# Reading a minibinder interface, swap by swap

The starting design is a 94-residue minibinder that lays its first helix along a mostly helical surface of its target, a DUF4298 domain-containing protein from Pasteurellaceae. Its second helix adds contacts near the target's C-terminus. Every structure and outcome here is a computed prediction, with nothing measured.

Target sequence: MTKRLEEIEQLLFQCEEDLKRLQNIHKEIKKIELNCKKLDKYYDSQYMQDFDNQNTFDRDYAMLDEDSIWNVLTELHCERIALIKTLVKAM

Starting binder: SNPGLDLVDRLLTGYSEVHGAQMRHDKERRAARRPATPEEQRLNAELDALKREFMRSVVRVVQAPSPEEALARAQALQRIYEQMAAANRLLSAQ

Backbone model:
């Protein structure tokens, strides 16, 4: 039995699984982008009015905290750039 | 080594800083309840277009057939970044 060939064969199978993982990550990034766009649209439109009127609502809503939307959108952008830099370095 | 890809990595850091400054200016304007002026509207639109052009150009660097072509394309990308930085300085002065 040729151990070195078996090791490369198992590496191939692992890389084929990694391809499936990468394809799933690509789909998840698209979903995350859509959510970011929806939240950004709310922030650019209704957010300031809801923030100013927040004491009239039935409870406290997390997105009406002063910086919560801005912080998460900012951090998501930073992570997106970090992912691009990781991929560029891997080339 | 690939000097073109190293330059892209540094320019992506600069891109992120310009984006952050643009968003911070927008946040501060909104907090002050101040409507955007025509100049601010123009500068934001210019930055948004340059950011799109920048990212399309990153793809072109990655797709280059040689390290020499990658570097040439990264140098063109640097010119786009310089336009972004200039527009951002004008926006920050508003």

The binder's first helix begins beside target Val88 and Lys85, passes His77 and Trp70, and ends near Asp44. Each variant makes one swap in the best design so far and is compared with it. Only a predicted improvement is carried forward.

## Along the binder's helices

Problem: Binder Gly14, in the first helix, has no steady target contact. What happens to binding with G14L?

Solution: Predicted binding stays put. Leucine finds no partner either. Elsewhere, binder His19 gains a hydrogen bond to target His77, while binder Arg30 stops packing against target Asp44.

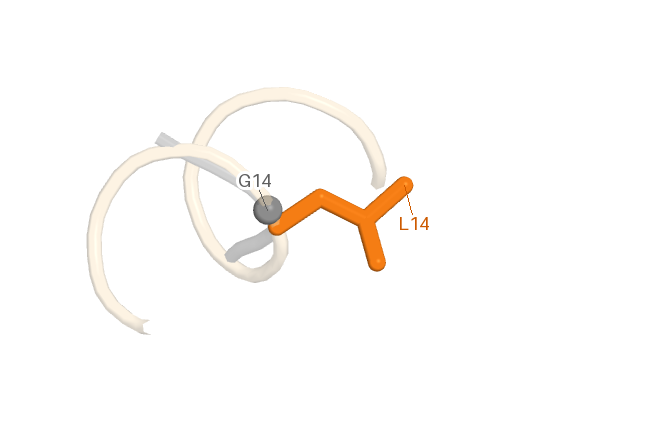
G14L has no target residue near enough to draw; close-ups show old side chains in gray, new ones in orange and target residues in blue. Here and below, any dashes link polar atoms that lie close in one sampled model; only those that persist from model to model count as bonds in the text.

Problem: Binder His19 rests against target His77. Suppose H19Q is introduced: what follows?

Solution: Probably little change. Glutamine keeps that contact, suggesting the ring is dispensable, and binder Met23 picks up contacts with target Trp70, Leu73 and Thr74.

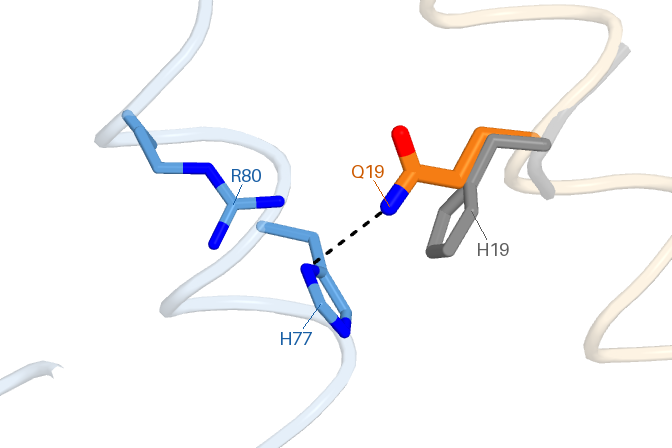
H19Q beside target His77 and Arg80.

Problem: Binder Arg30 forms a salt bridge with target Asp44. Is R30M expected to keep, gain or lose binding?

Solution: It is expected to keep it. Methionine lies against target Tyr43 and Met48, so nonpolar contact may make up for the lost charge pair.

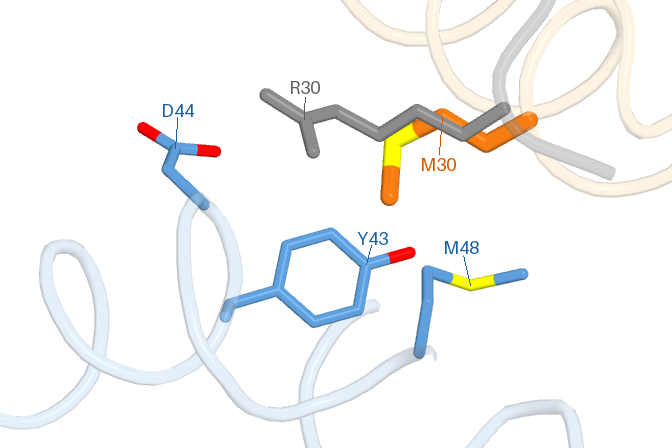
R30M with target Tyr43, Asp44 and Met48.

Problem: Binder Glu46, in the second helix, makes no lasting target contact. Does E46R undermine the design?

Solution: No, it keeps pace in the prediction. Arginine also goes unpartnered, so the reversed charge is probably too distant to matter.

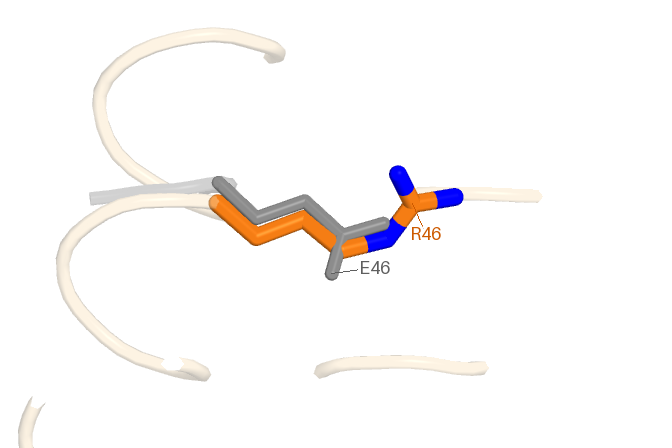
E46R, with no target residue close enough to show.

## Around the target's C-terminal helix

Problem: Binder Asp9 makes a salt bridge and a backbone hydrogen bond with target Lys85, and touches Lys89. Is D9E beneficial, detrimental or neutral?

Solution: Predicted to be detrimental. The binder can no longer be placed with confidence. Glutamate keeps the charge, so its extra length may be the difficulty.

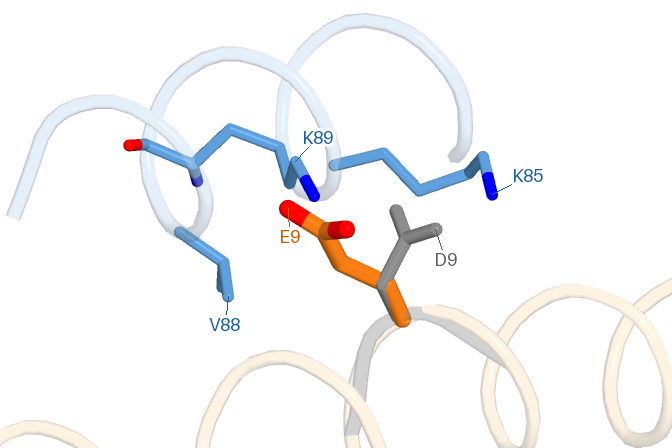
D9E laid onto the earlier design's pose, with target Lys85, Val88 and Lys89.

Problem: Binder Tyr15 leans on target His77 and Ile81. What does Y15M do to binding?

Solution: Predicted binding decreases, and no reliable pose emerges. A flexible methionine may be a poor substitute for a broad, flat ring.

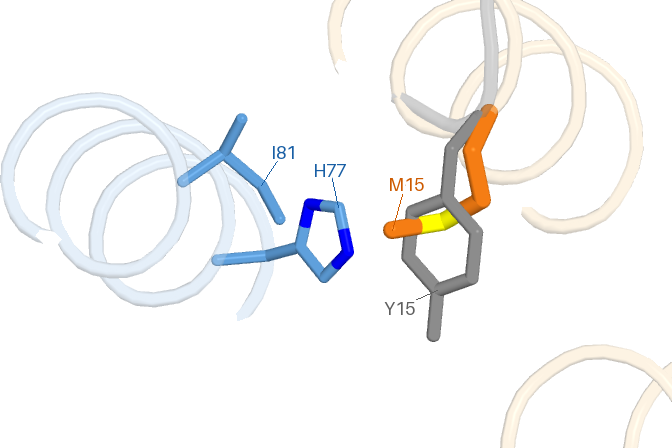
Y15M beside target His77 and Ile81.

Problem: Binder Val62, in the second helix, touches the target's terminal Met91. Suppose V62R goes in: how does binding respond?

Solution: It is predicted to weaken, with the binder's placement uncertain. A long, charged arginine plausibly suits this nonpolar contact less well.

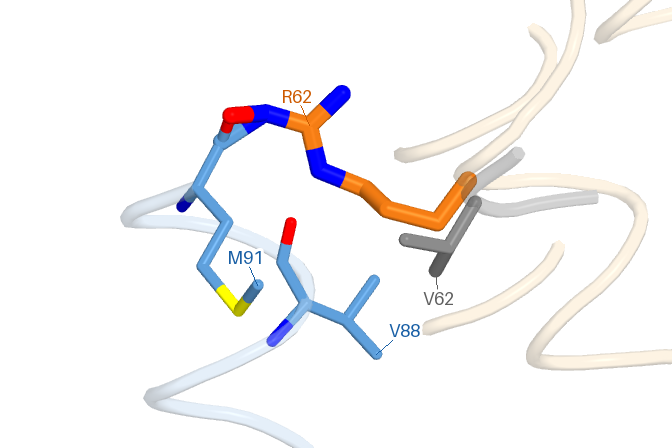
V62R near target Val88 and Met91.

Problem: Binder Val8 sits against target Val88. Should we expect V8F to keep, gain or lose binding?

Solution: It is expected to lose binding. There is no trustworthy pose to inspect, but phenylalanine may be too bulky where the two valines meet.

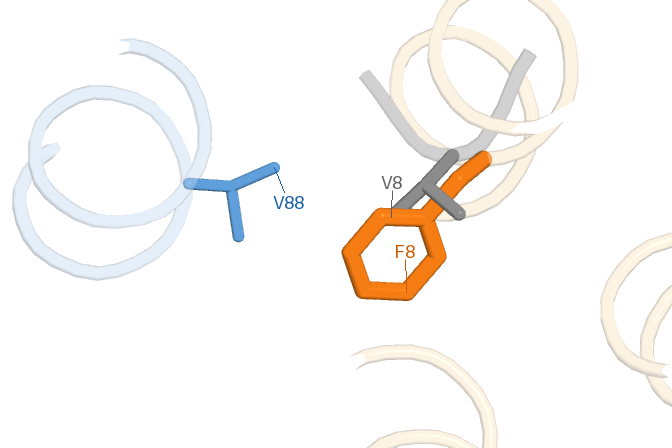
V8F opposite target Val88.

Problem: Binder Met23, farther along the first helix, only grazes target Trp70. Does M23I undermine the interface?

Solution: No, predicted binding holds level. Isoleucine contacts target Trp70 and Thr74 and makes a backbone hydrogen bond to Trp70. Why this brings no clear gain is not evident from the contacts.

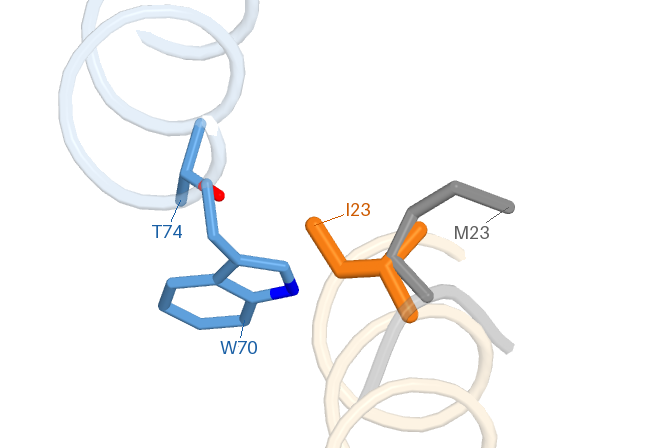
M23I with target Trp70 and Thr74.

Problem: Binder Leu12 nestles against target Ile84 and Lys85. Which label fits L12Y: beneficial, detrimental or neutral?

Solution: Detrimental, with a large predicted loss and no dependable pose. Tyrosine may crowd the site, and its hydroxyl could be buried without a partner.

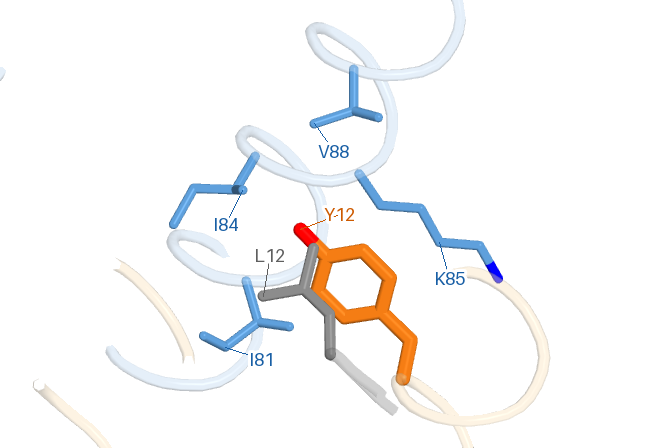
L12Y among target Ile81, Ile84, Lys85 and Val88.

Problem: Binder Asp6, early in the first helix, has no steady partner on the target. What happens with D6E?

Solution: Computed binding stays about the same. Glutamate makes no lasting contact either, which probably explains why lengthening is tolerated here, unlike at binder Asp9.

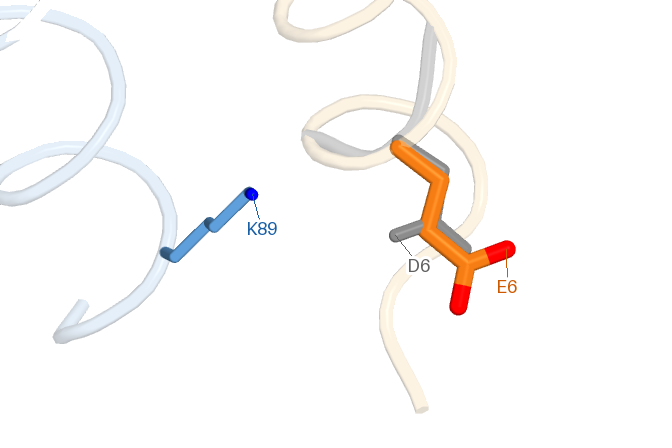
D6E near target Lys89.

Problem: Suppose binder Leu12, still against target Ile84 and Lys85, takes the swap L12F. What happens to binding?

Solution: It is expected to weaken, and the pose is again uncertain. Both aromatic swaps fall short of leucine, pointing to shape or bulk, while tyrosine's hydroxyl may account for its larger loss.

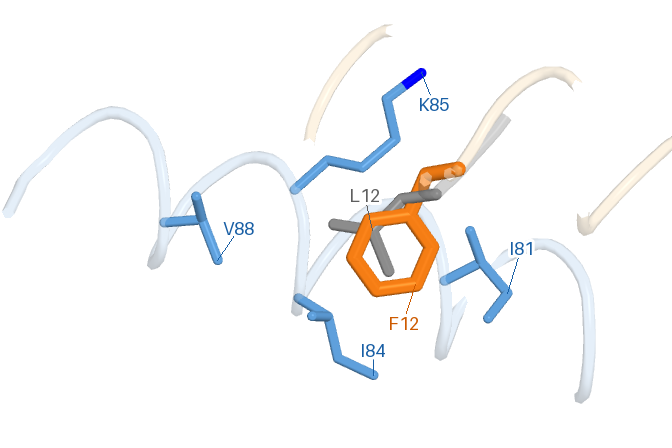
L12F among target Ile81, Ile84, Lys85 and Val88.

## Target Trp70 and the surface around Met48

Problem: Binder Met23 still just brushes target Trp70. Is M23S likely to keep, gain or lose binding?

Solution: It is predicted to gain, and M23S is carried forward. Serine makes both a backbone and a side-chain hydrogen bond to Trp70, while binder Arg30 gains one to the backbone of target Tyr43. Isoleucine also offers the backbone bond, so serine's small polar side chain is the likely advantage.

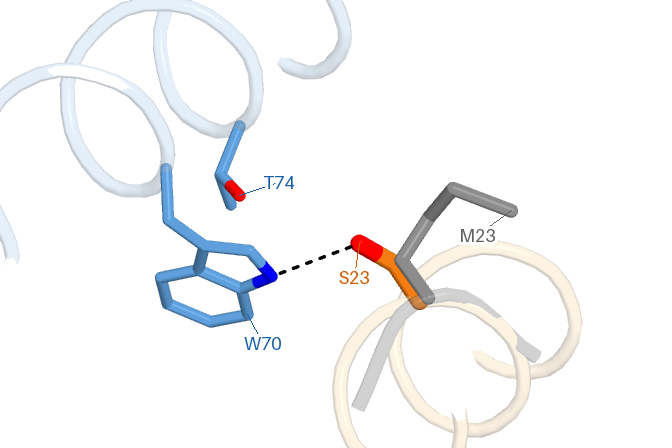
M23S with target Trp70 and Thr74.

Problem: Binder Ala31, late in the first helix, has no steady target contact. Does A31F undermine what the best design so far does well?

Solution: No, it builds on it with a large predicted gain, and A31F joins M23S. Phenylalanine reaches target Tyr47, Met48, Phe51 and Glu66, although binder Arg33 loses contact with Met48. The ring probably covers a largely hydrophobic patch that alanine is too short to reach.

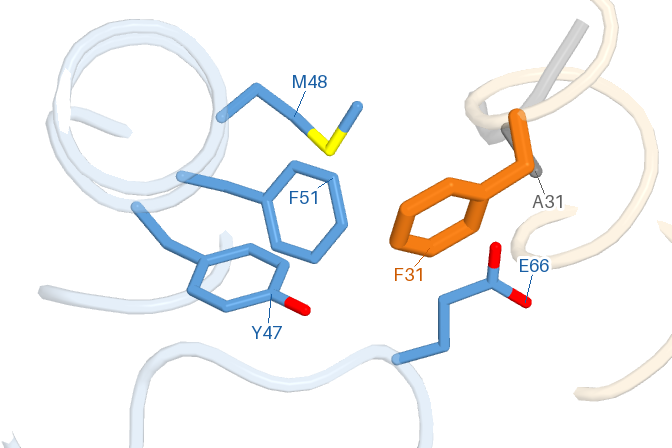
A31F with target Tyr47, Met48, Phe51 and Glu66.

## From target Met91 back to His77

Problem: Binder Val62 contacts target Met91. Is V62I beneficial, detrimental or neutral?

Solution: Neutral in the prediction. Isoleucine preserves the contact, though binder Asp9 loses a salt bridge to target Lys89. Set beside arginine's result, this suggests the position prefers a nonpolar side chain.

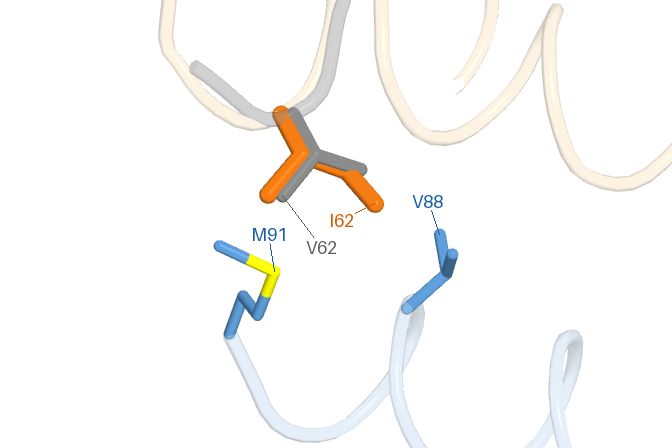
V62I near target Val88 and Met91.

Problem: Binder Val8 meets target Val88. What happens to binding with V8A?

Solution: Modelled binding decreases. Alanine loses that contact and binder Asp9 loses its salt bridge to target Lys89, although binder Arg24 now touches target Trp70. With phenylalanine also worse, an intermediate size seems to fit best.

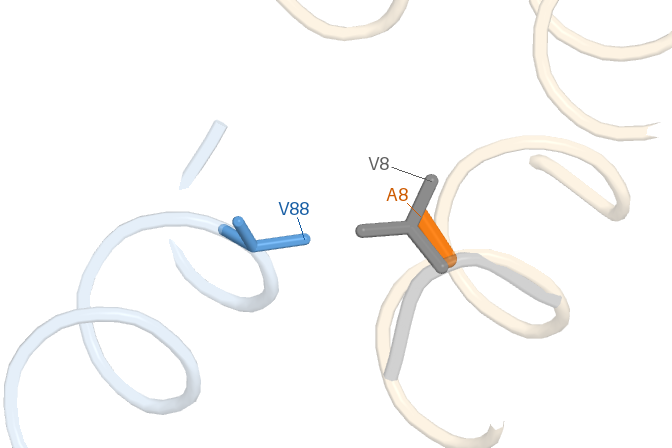
V8A opposite target Val88.

Problem: Binder Gly20, midway along the first helix, makes no steady target contact. Suppose G20I is introduced: what follows?

Solution: Binding is predicted to improve, and G20I is kept. Isoleucine settles against target Thr74 and His77, probably filling a gap. Binder Ser16 gains a hydrogen bond to His77 and binder Arg24 meets target Trp70, while binder Asp9 gives up its salt bridge and backbone hydrogen bond to target Lys85.

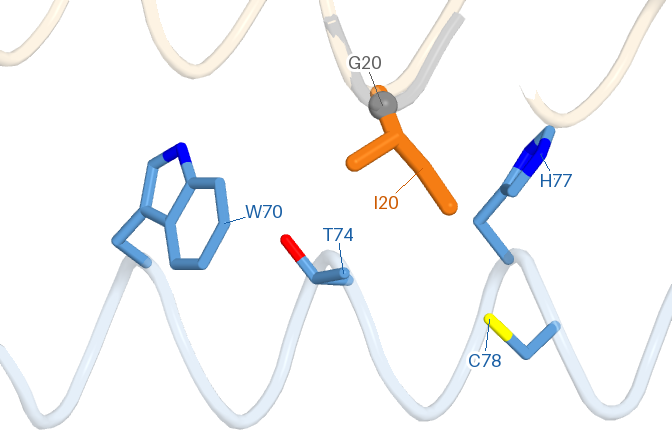
G20I with target Trp70, Thr74, His77 and Cys78.

Problem: Binder Tyr15 rests on target His77 and Ile81. Is Y15F expected to keep, gain or lose binding?

Solution: It is expected to keep it, so tyrosine stays. Phenylalanine holds the same contacts. Given methionine's loss, the ring appears to matter more than the hydroxyl.

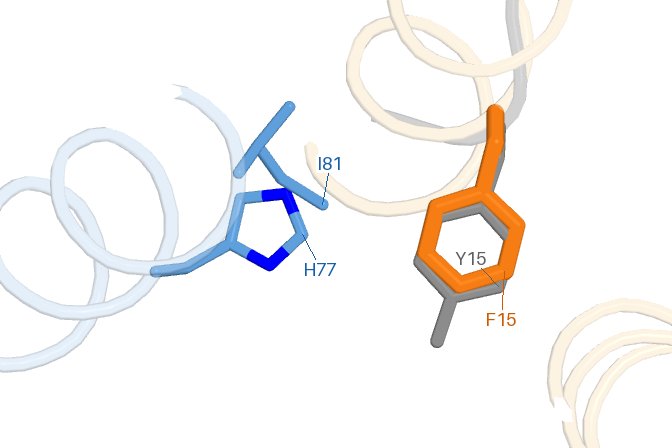
Y15F beside target His77 and Ile81.

## The whole interface

The best design overall combines G20I, M23S and A31F. It has a confidently modelled interface and ranks far above the start in predicted binding.

Final binder: SNPGLDLVDRLLTGYSEVHIAQSRHDKERRFARRPATPEEQRLNAELDALKREFMRSVVRVVQAPSPEEALARAQALQRIYEQMAAANRLLSAQ

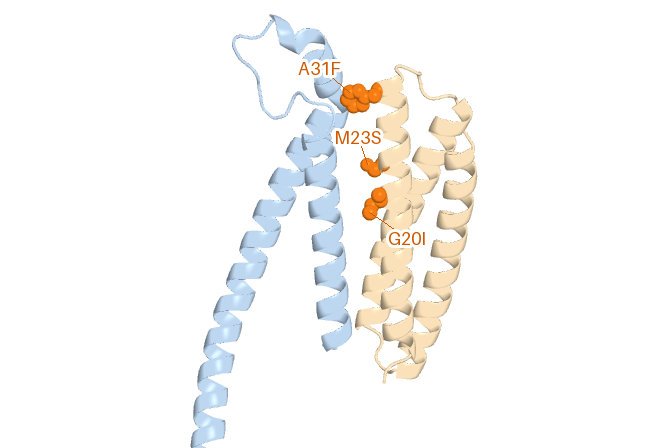
The final complex, with the target in pale blue, the binder in pale orange and side chains that differ from the start as orange spheres.

The predictions favor a long binder helix with side chains matched to each stretch of the target. They reward an aromatic ring at binder position 31 against target Tyr47, Met48 and Phe51, a small hydrogen-bonding residue at 23 beside target Trp70, and a branched hydrophobic residue at 20 against target Thr74 and His77.

They also favor keeping an aromatic ring at binder position 15, leucine at 12, and valine or isoleucine at 62. Binder Val8 and Asp9 outperform the alternatives tried, although in the final model Val8 has no steady contact and Asp9 simply rests against target Lys85. Binder Lys27, Arg30 and Arg33 form salt bridges with target Asp67, Asp44 and Asp52, respectively, but only Arg30 is varied here, and methionine does about as well.

The swaps tried at binder positions 6, 14, 19 and 46 make little predicted difference. What the predictions advise against is an aromatic ring at 8 or 12, alanine at 8, a longer acid at 9, methionine at 15 and arginine at 62.